Scientist: The target is a polymerase beta nucleotidyltransferase domain-containing protein, and the site spans several of its helices with neighboring strands and loops. The binder is a helical minibinder of 94 residues.

Target sequence: MLDKDQSAKIVNFAKAYPEISAVYLFGSHALGHPRSKSDIDLGILFHKDMDAFTRISMETEISNLLKKDVDLVDMRKSSPFLCHQIYKYGKFIYHDGSNFPFQFRASSIREYLDTNYLRTKRRANRYG

Starting binder: SKKLREILRKVPREKRKALLELIDEVAEEAREEAEELAKRSPEEVFELQGEVLRELRHEVKKEFRKKFGKGLLAAYAYLMQVVEEAYRETLEAN

In silico complex, binder last:
Amino acid sequence: MLDKDQSAKIVNFAKAYPEISAVYLFGSHALGHPRSKSDIDLGILFHKDMDAFTRISMETEISNLLKKDVDLVDMRKSSPFLCHQIYKYGKFIYHDGSNFPFQFRASSIREYLDTNYLRTKRRANRYG
Amino acid sequence: SKKLREILRKVPREKRKALLELIDEVAEEAREEAEELAKRSPEEVFELQGEVLRELRHEVKKEFRKKFGKGLLAAYAYLMQVVEEAYRETLEAN
């Protein structure tokens, strides 16, 4: 869905904001249910908690740059399940060179697997 | 609230009532969705809480842009904060 020019615009945007540690592109079908097909879904990993105004300002700015609606997902405020969907089906667009994206991903995957294991165990017990 | 009053000063007078009504509507919708989700198993809450909030945010974005366009960024951000806080607080309380 993103061409090379659009990807470059996202990278340049992210470089201008030290708060942004990583950016992922993901699609609505990756979340298991259809949404508006015109939206570009971006998962953004921030170094710190961001207020809603700042997140919406960034979302609007990126939307203007790409001339498309953008849905910005704050990965620090997302469930491990949603983060797992982003990691599994998404595309890594940008990172700031720190270890934080790697550490956060590892932590999120561990939490997802712990919960997924319990869910799998419950389902197996139901079938006997 | 002080933040809401500052935001309303920047909103055209004829649109202020519609914004206040939308704020109340989205807060109630967020609480209702959180209450319904909280009735599910802990595993289902874990799986669905993020997606439910994303759907709420998506619907709120559509409603806001339909009524106010793209120009009232502070009001839009406030509305999203209301949705997120109402959802999170209600879900945690249950």
């Amino acid at each position: 869905m993103l061409d090379k020019d659009q990807s470059a615009k996202i990278v340049n945007f992210a470089k201008a904001y030290p708060e942004i540690s990583a950016v992922y592109l993901f699609g609505s079908h990756a979340l298991g249910h259809p949404r508006s097909k015109s939206d570009i879904d971006l998962g953004i990993l921030f170094h710190k908690d961001m207020d809603a105004f700042t997140r919406i300002s960034m979302e609007t700015e990126i939307s203007n740059l790409l001339k498309k609606d953008v849905d910005l997902v704050d990965m620090r405020k997302s469930s491990p399940f949603l983060c797992h969907q982003i990691y599994k089906y998404g595309k890594f667009i940008y990172h700031d060179g720190s270890n934080f994206p790697f550490q956060f991903r590892a932590s999120s995957i561990r939490e997802y697997l712990d919960t997924n294991y319990l869910r799998t165990k419950r389902r197996a017990n139901r079938y006997g | 609230s002080k933040k809401l009053r500052e935001i309303l000063r920047k909103v055209p007078r004829e649109k202020r009532k519609a914004l206040l009504e939308l704020i109340d509507e989205v807060a109630e919708e967020a609480r209702e969705e959180a209450e319904e989700l909280a009735k599910r198993s802990p595993e289902e809450v874990f799986e669905l809480q993020g997606e439910v909030l994303r759907e709420l945010r998506h619907e709120v974005k559509k409603e806001f842009r339909k009524k106010f366009g793209k120009g009232l960024l502070a009001a839009y951000a406030y509305l999203m904060q209301v949705v997120e806080e109402a959802y999170r607080e209600t879900l945690e309380a249950n």

How do they meet?

Colleague: Binder helix 4 lies against target F53 and I56. Helix 3 reaches from target F81 and R119 to an acidic patch that includes target D39, E59 and D71. All structures and outcomes here are computed predictions rather than measurements, so real binding may differ.

Scientist: What does K3R + F46Y + M80G do?

Colleague: Binder K3 has no steady contact, F46 rests on target P80, F81, Y112 and T115, and binder M80 covers target I56. Predicted affinity is about unchanged, so the starting design remains the current lead. The pose shifts: R3 meets target F53, Y46 hydrogen-bonds to target E111, and G80 hardly reaches target I56. Gains and losses may cancel.

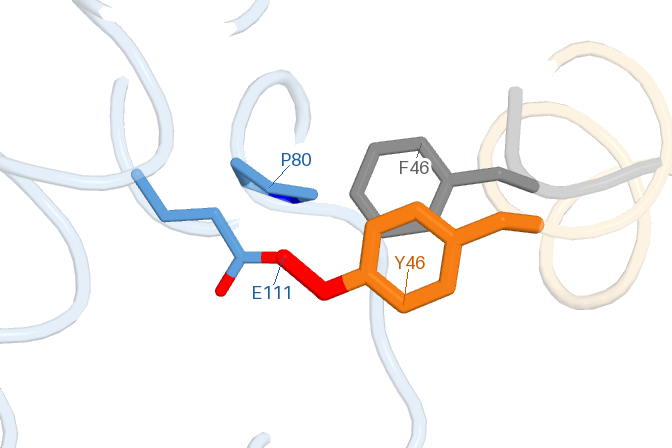
F46Y near target P80 and E111, with the old binder overlaid on the new pose, the old side chain gray, the new orange and target residues blue. Throughout, dashed lines are the polar contacts of just the one model drawn; only those that persist from model to model count as bonds in the text.

Scientist: And K3R + F46E + K61R + L73D?

Colleague: Binder K3 and F46 start as before, K61 pairs with target D39, and L73 leans on target F53. Predicted affinity rises sharply, making this the current lead. R3 contacts target F53, and D73 target T60. E46 keeps target F81, forms a salt bridge with target R119 and makes a backbone hydrogen bond to target S79, while R61 bridges target D39 and D69. Better charge matching probably helps, though no mutation is isolated.

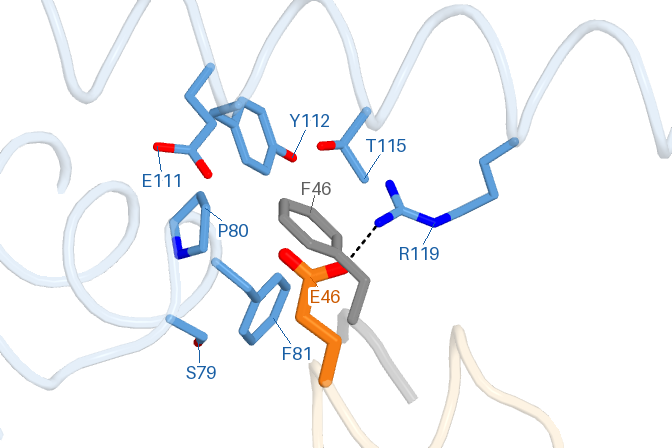
F46E among target S79, P80, F81, T115 and R119.

Scientist: What about R3K + Q81M?

Colleague: Binder R3 sits against target F53, and Q81 against target A52. The mutant is predicted to bind more tightly and becomes the current lead. The new residues keep those partners, although binder E46 loses its bond to target S79. Methionine may suit the nonpolar alanine better than glutamine does, but its effect isn't separated from the lysine's.

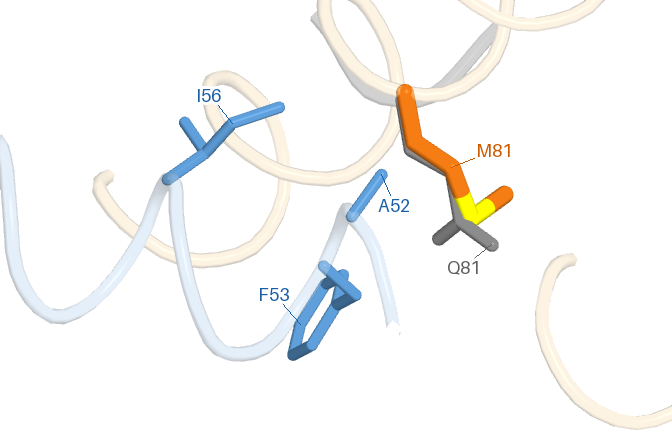
Q81M beside target A52, F53 and I56.

Scientist: How does E43P + E51Q + R61H + A74V fare?

Colleague: Binder E43 pairs with target R122, and R61 now with target D69 and D71. Binder E51 and A74 graze target H33 and F53, respectively. Predicted affinity falls steeply, with no reliable pose to read contacts from. Proline may disturb helix 3, and a short, mostly neutral histidine probably cannot replace arginine's salt bridges.

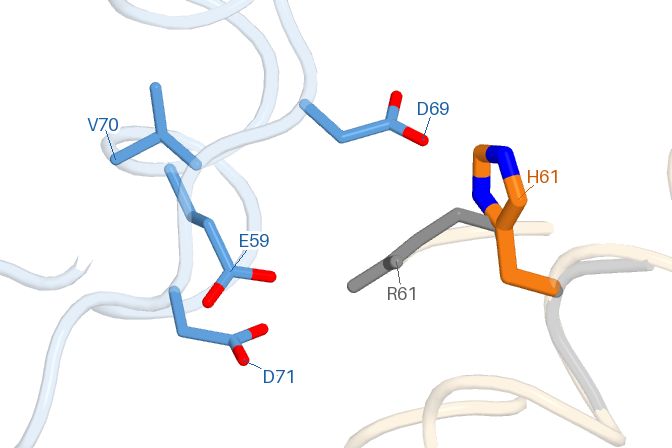
R61H overlaid on the earlier pose, near target E59, D69 and D71.

Scientist: What happens with K3R + I7V + Q49E?

Colleague: In helix 1, binder K3 and I7 touch target F53, while Q49 in helix 3 has no steady partner. These mutations are expected to enhance affinity, and all pass into the current lead. R3 adds a salt bridge to target D51 and, like V7, stays on target F53. E49 only brushes target S79. The added bridge is a plausible cause, though the other mutations may contribute.

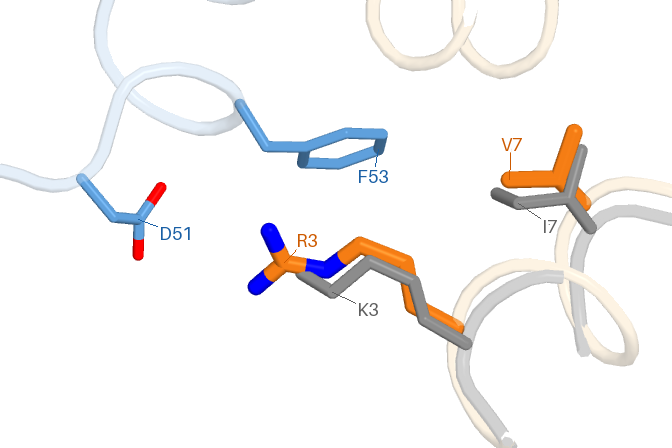
K3R and I7V with target D51 and F53.

Scientist: And E14S + K70R?

Colleague: Neither binder E14, in helix 2, nor K70, in a loop, holds a steady contact. Predicted affinity stays about level, and the current lead stands. S14 remains unengaged and R70 just reaches target D69, so both are probably too peripheral to matter much.

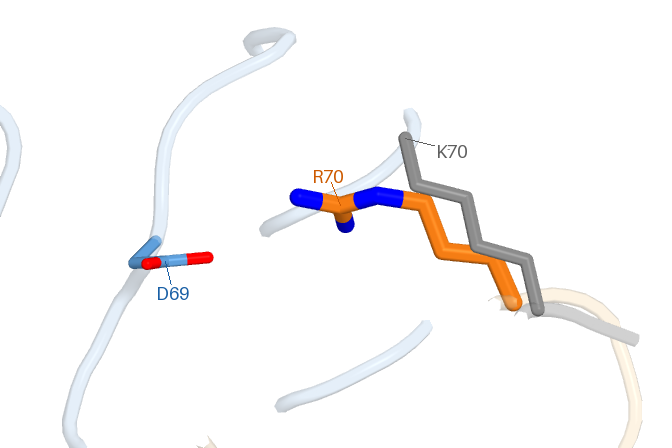
K70R near target D69.

Scientist: What comes of E43M + E46Q + A77L?

Colleague: Binder E43 now pairs with target R126. E46 pairs with target R119 and hydrogen-bonds to the backbone of target F81, and A77 nestles against target F53 and I56. The mutant is predicted to bind far more weakly. M43 touches target T115 and L118, Q46 bonds to target S79 and T115, and L77 extends to target S57. These contacts probably cannot repay the lost salt bridges, and leucine may crowd helix 4.

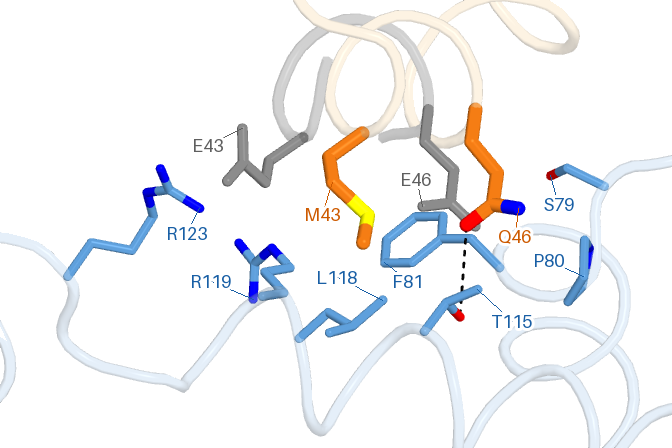
E46Q and E43M near target S79, F81, T115, L118 and R119.

Scientist: How about E43T + E46S + R61Q + A74F?

Colleague: Those binder glutamates pair with target R126 and R119, R61 pairs with target D69 and D71, and A74 skims target F53. The combination is predicted to destabilize the complex severely, leaving the binder's placement uncertain. Removing complementary charges at separate points along helix 3 is a likely reason.

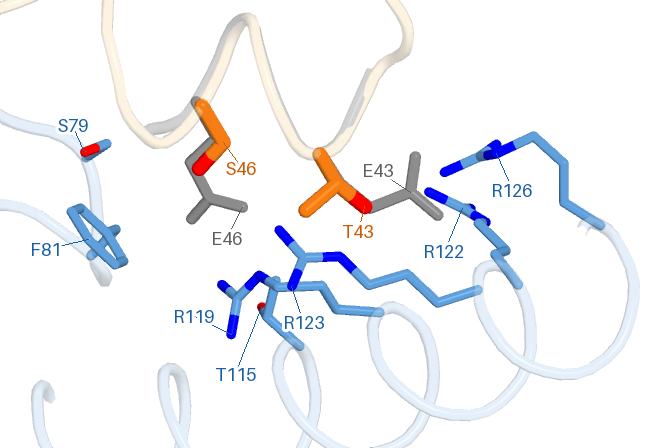
E46S and E43T overlaid on the earlier pose, near target F81, R119 and R126.

Scientist: What does A77P + E84D change?

Colleague: Binder A77 lies on target F53 and I56, and E84 pairs with target R55. Here predicted affinity falls a long way. P77 and D84 keep those partners, but binder D73 leaves target T60, and E46 loses its hydrogen bond to target F81. Proline lacks a backbone amide hydrogen and may distort helix 4, while the shorter aspartate could pull the binder out of position.

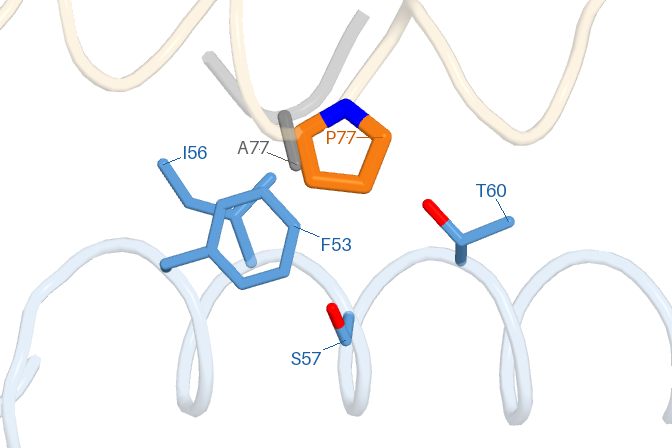
A77P with target F53, I56, S57 and T60.

Scientist: And E46W + E47F + R57F + E84W?

Colleague: Binder E46 and E47 contact target F81, with E46 also bridging target R119. Binder R57 pairs with target E59 and D71, and E84 with target R55. This set is expected to reduce affinity greatly, and no dependable pose emerges. Aromatic rings cannot make those salt bridges, and their bulk may not fit.

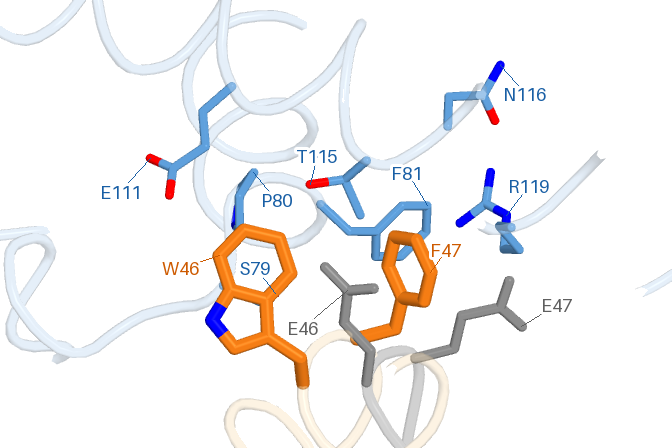
E46W and E47F near target P80, F81, T115 and R119.

Scientist: What about R3Y + Y78F + A86E + R88K?

Colleague: Binder R3 and Y78 rest on target F53, and R3 also bridges target D51. Binder A86 and R88 lack steady partners. The mutant is predicted to bind more weakly. Y3 keeps target F53 but offers target D51 only a hydrogen bond, F78 nearly loses target F53, and the others stay unengaged. A looser hold around that ring may explain it.

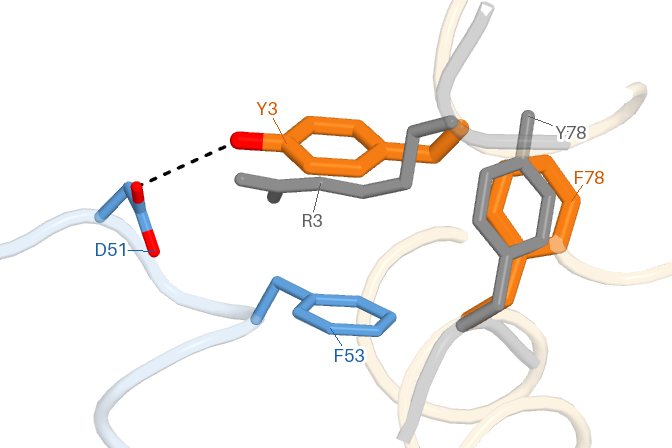
R3Y and Y78F beside target D51 and F53.

Scientist: How does P42Q + R54N + A74R + E84R compare?

Colleague: Binder P42 lightly touches target R122, R54 skirts target F26, D41, D71 and L82, and A74 grazes target F53. Binder E84 bridges target R55. Predicted affinity falls heavily, and the new contacts can't be assigned with confidence. Arginine at binder position 84 could repel target R55, though any of the mutations might contribute.

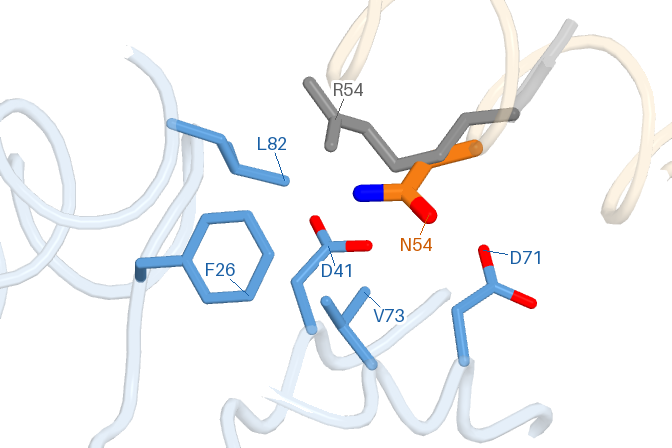
R54N among target F26, D41, D71 and L82.

Scientist: And R3S + R61K + E84Q?

Colleague: Each original residue pairs with an opposite charge: R3 with target D51, R61 with target D69 and D71, and E84 with target R55. Much weaker binding is predicted, without a trustworthy pose. Serine and glutamine remove charges, and lysine may not reproduce arginine's broad hydrogen-bonding reach.

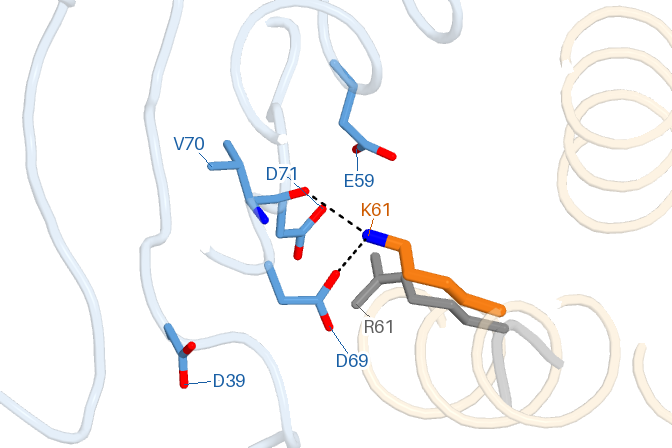
R61K near target D39, E59, D69 and D71.

Scientist: What follows from E46Y + K70R?

Colleague: Binder E46 engages target F81 and R119, while binder K70 is free. Predicted affinity falls. Y46 contacts target P80, F81, T115 and R119 and keeps the backbone hydrogen bond, but cannot form the salt bridge. R70 brushes target D69, as in the earlier neutral mutant. That suggests, without proving, that charge at position 46 is worth more than extra packing.

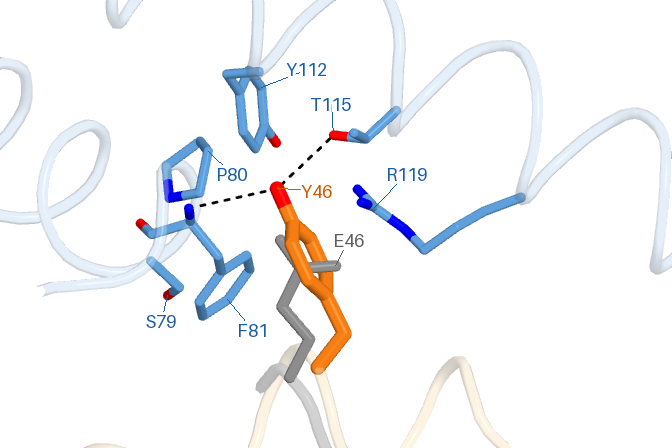
E46Y among target P80, F81, T115 and R119.

Scientist: How about P42E + R65W + A74F + Y76K?

Colleague: Binder R65 bridges target D69 and Y76 lies on target I56, while P42 and A74 skim target R122 and F53, respectively. These mutations are predicted to destabilize the complex strongly. E42 and W65 find no steady partner, F74 still only grazes target F53, and K76 scarcely reaches target T60. Binder Y78 and M81 also lose packing, so the cost probably combines a missing salt bridge with a loosened helix 4.

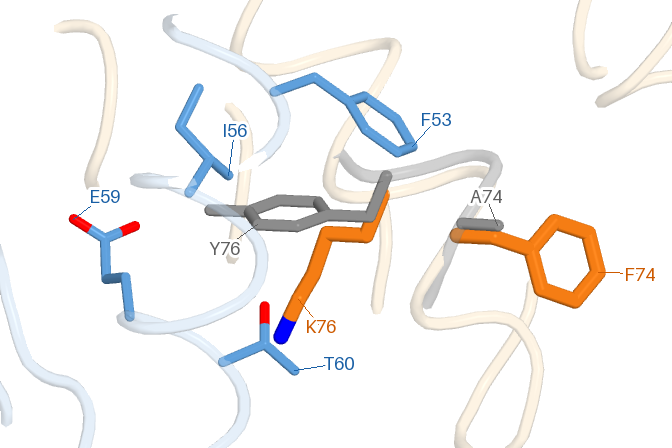
Y76K and A74F near target F53, I56 and T60.

Scientist: And K70R + M80G?

Colleague: Binder K70 is unengaged, and M80 covers target I56. Little change in affinity is predicted, so the current lead is kept. R70 has no steady partner and G80 almost loses target I56, but binder R57 now lies against that isoleucine, which may compensate.

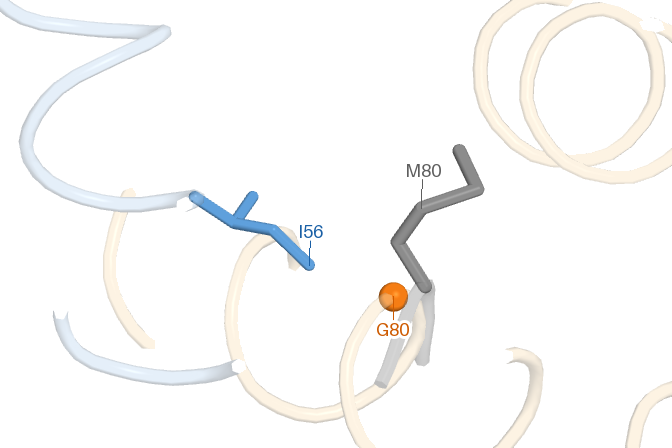
M80G beside target I56.

Scientist: What does R3M + H58F + M80I do?

Colleague: Binder R3 holds target D51 and F53, H58 brushes target D39, and M80 meets target I56. The mutant is expected to reduce affinity sharply. M3 and I80 retain the nonpolar contacts, and F58 only skims target K37 and D39. The salt bridge to target D51 disappears, as does binder R61's to target D71, and binder Y78 leaves target F53. Together these losses may account for the drop.

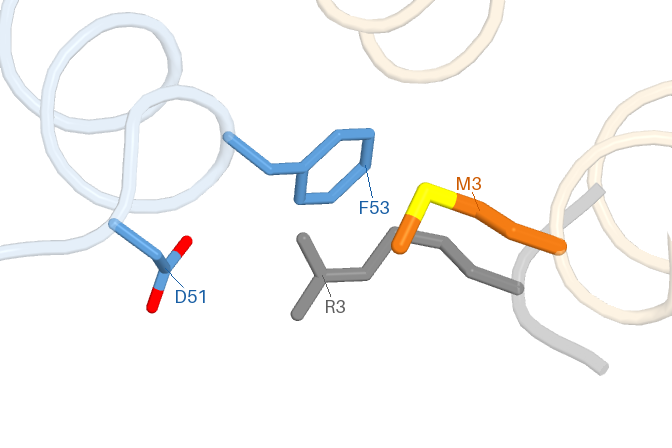
R3M with target D51 and F53.

Scientist: What about S41W + R61H + A77F?

Colleague: Binder S41 is a loop residue without a steady contact, R61 bridges target D69 and D71, and A77 fits against target F53 and I56. Far weaker binding is predicted, and the pose is unresolved. Histidine probably gives up the charge pairing, while phenylalanine may be too large for alanine's space.

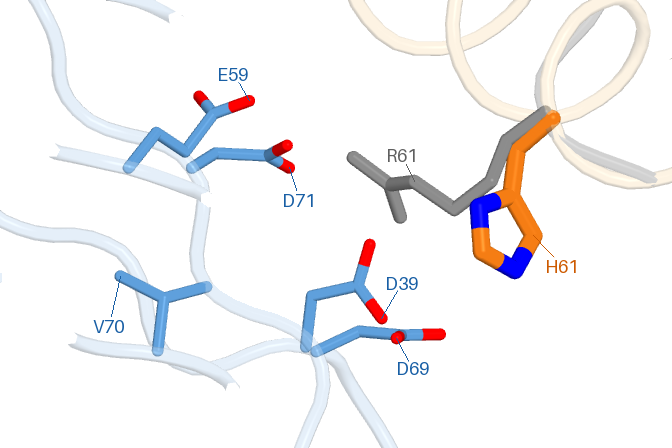
R61H overlaid on the earlier pose, near target D39, D69 and D71.

Scientist: And V7L + E49M?

Colleague: Binder V7 touches target F53, and E49 grazes target S79. Predicted affinity falls steeply. L7 has no steady contact, while M49 still grazes target S79. Valine and isoleucine, both branched next to the backbone, reach target F53 from position 7, so shape may matter. Still, the contacts hardly explain so large a loss.

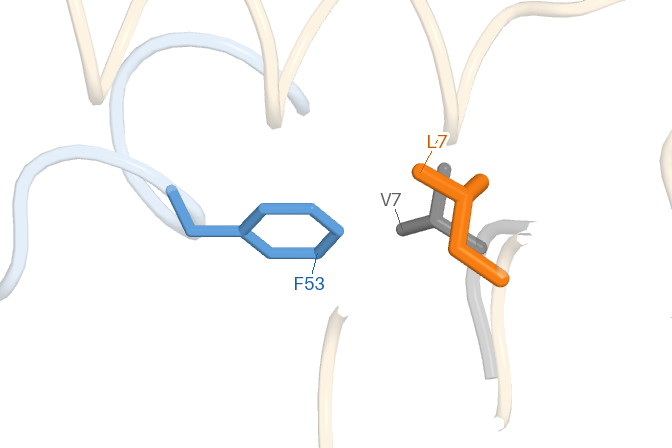
V7L near target F53.

Scientist: Which design comes out best overall?

Colleague: The current lead, carrying K3R + I7V + F46E + Q49E + K61R + L73D + Q81M. It is predicted to bind far more tightly than the start, with a confidently modelled interface.

Final binder: SKRLREVLRKVPREKRKALLELIDEVAEEAREEAEELAKRSPEEVEELEGEVLRELRHEVRKEFRKKFGKGLDAAYAYLMMVVEEAYRETLEAN

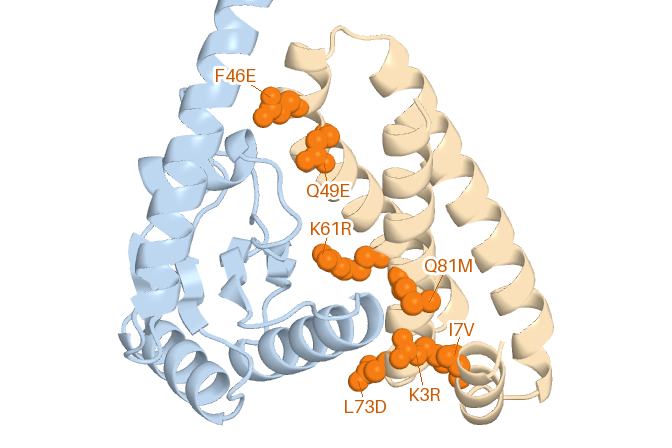
The final complex, with the target pale blue, the binder pale orange and side chains that differ from the start as orange spheres.

Scientist: So what does this target want from a binder?

Colleague: The predictions favor a snug nonpolar patch with matched charges around it, although grouped mutations leave individual roles inferred. Binder V7, Y76, A77, Y78 and M81 cover target A52, F53 and I56, with a small, helix-friendly residue preferred at 77. Binder position 80 tolerates glycine. At the edges, binder R3 pairs with target D51 and binder E84 with target R55.

Along helix 3, they favor glutamates at 43 and 46, facing target R126 and R119, with binder E46 and E47 against target F81. Arginines at binder positions 57, 61 and 65 suit the patch formed by target E59, D69 and D71. The predictions argue against trading these charges for neutral or aromatic side chains, adding proline to the interface helices, or putting a bulky residue at position 77.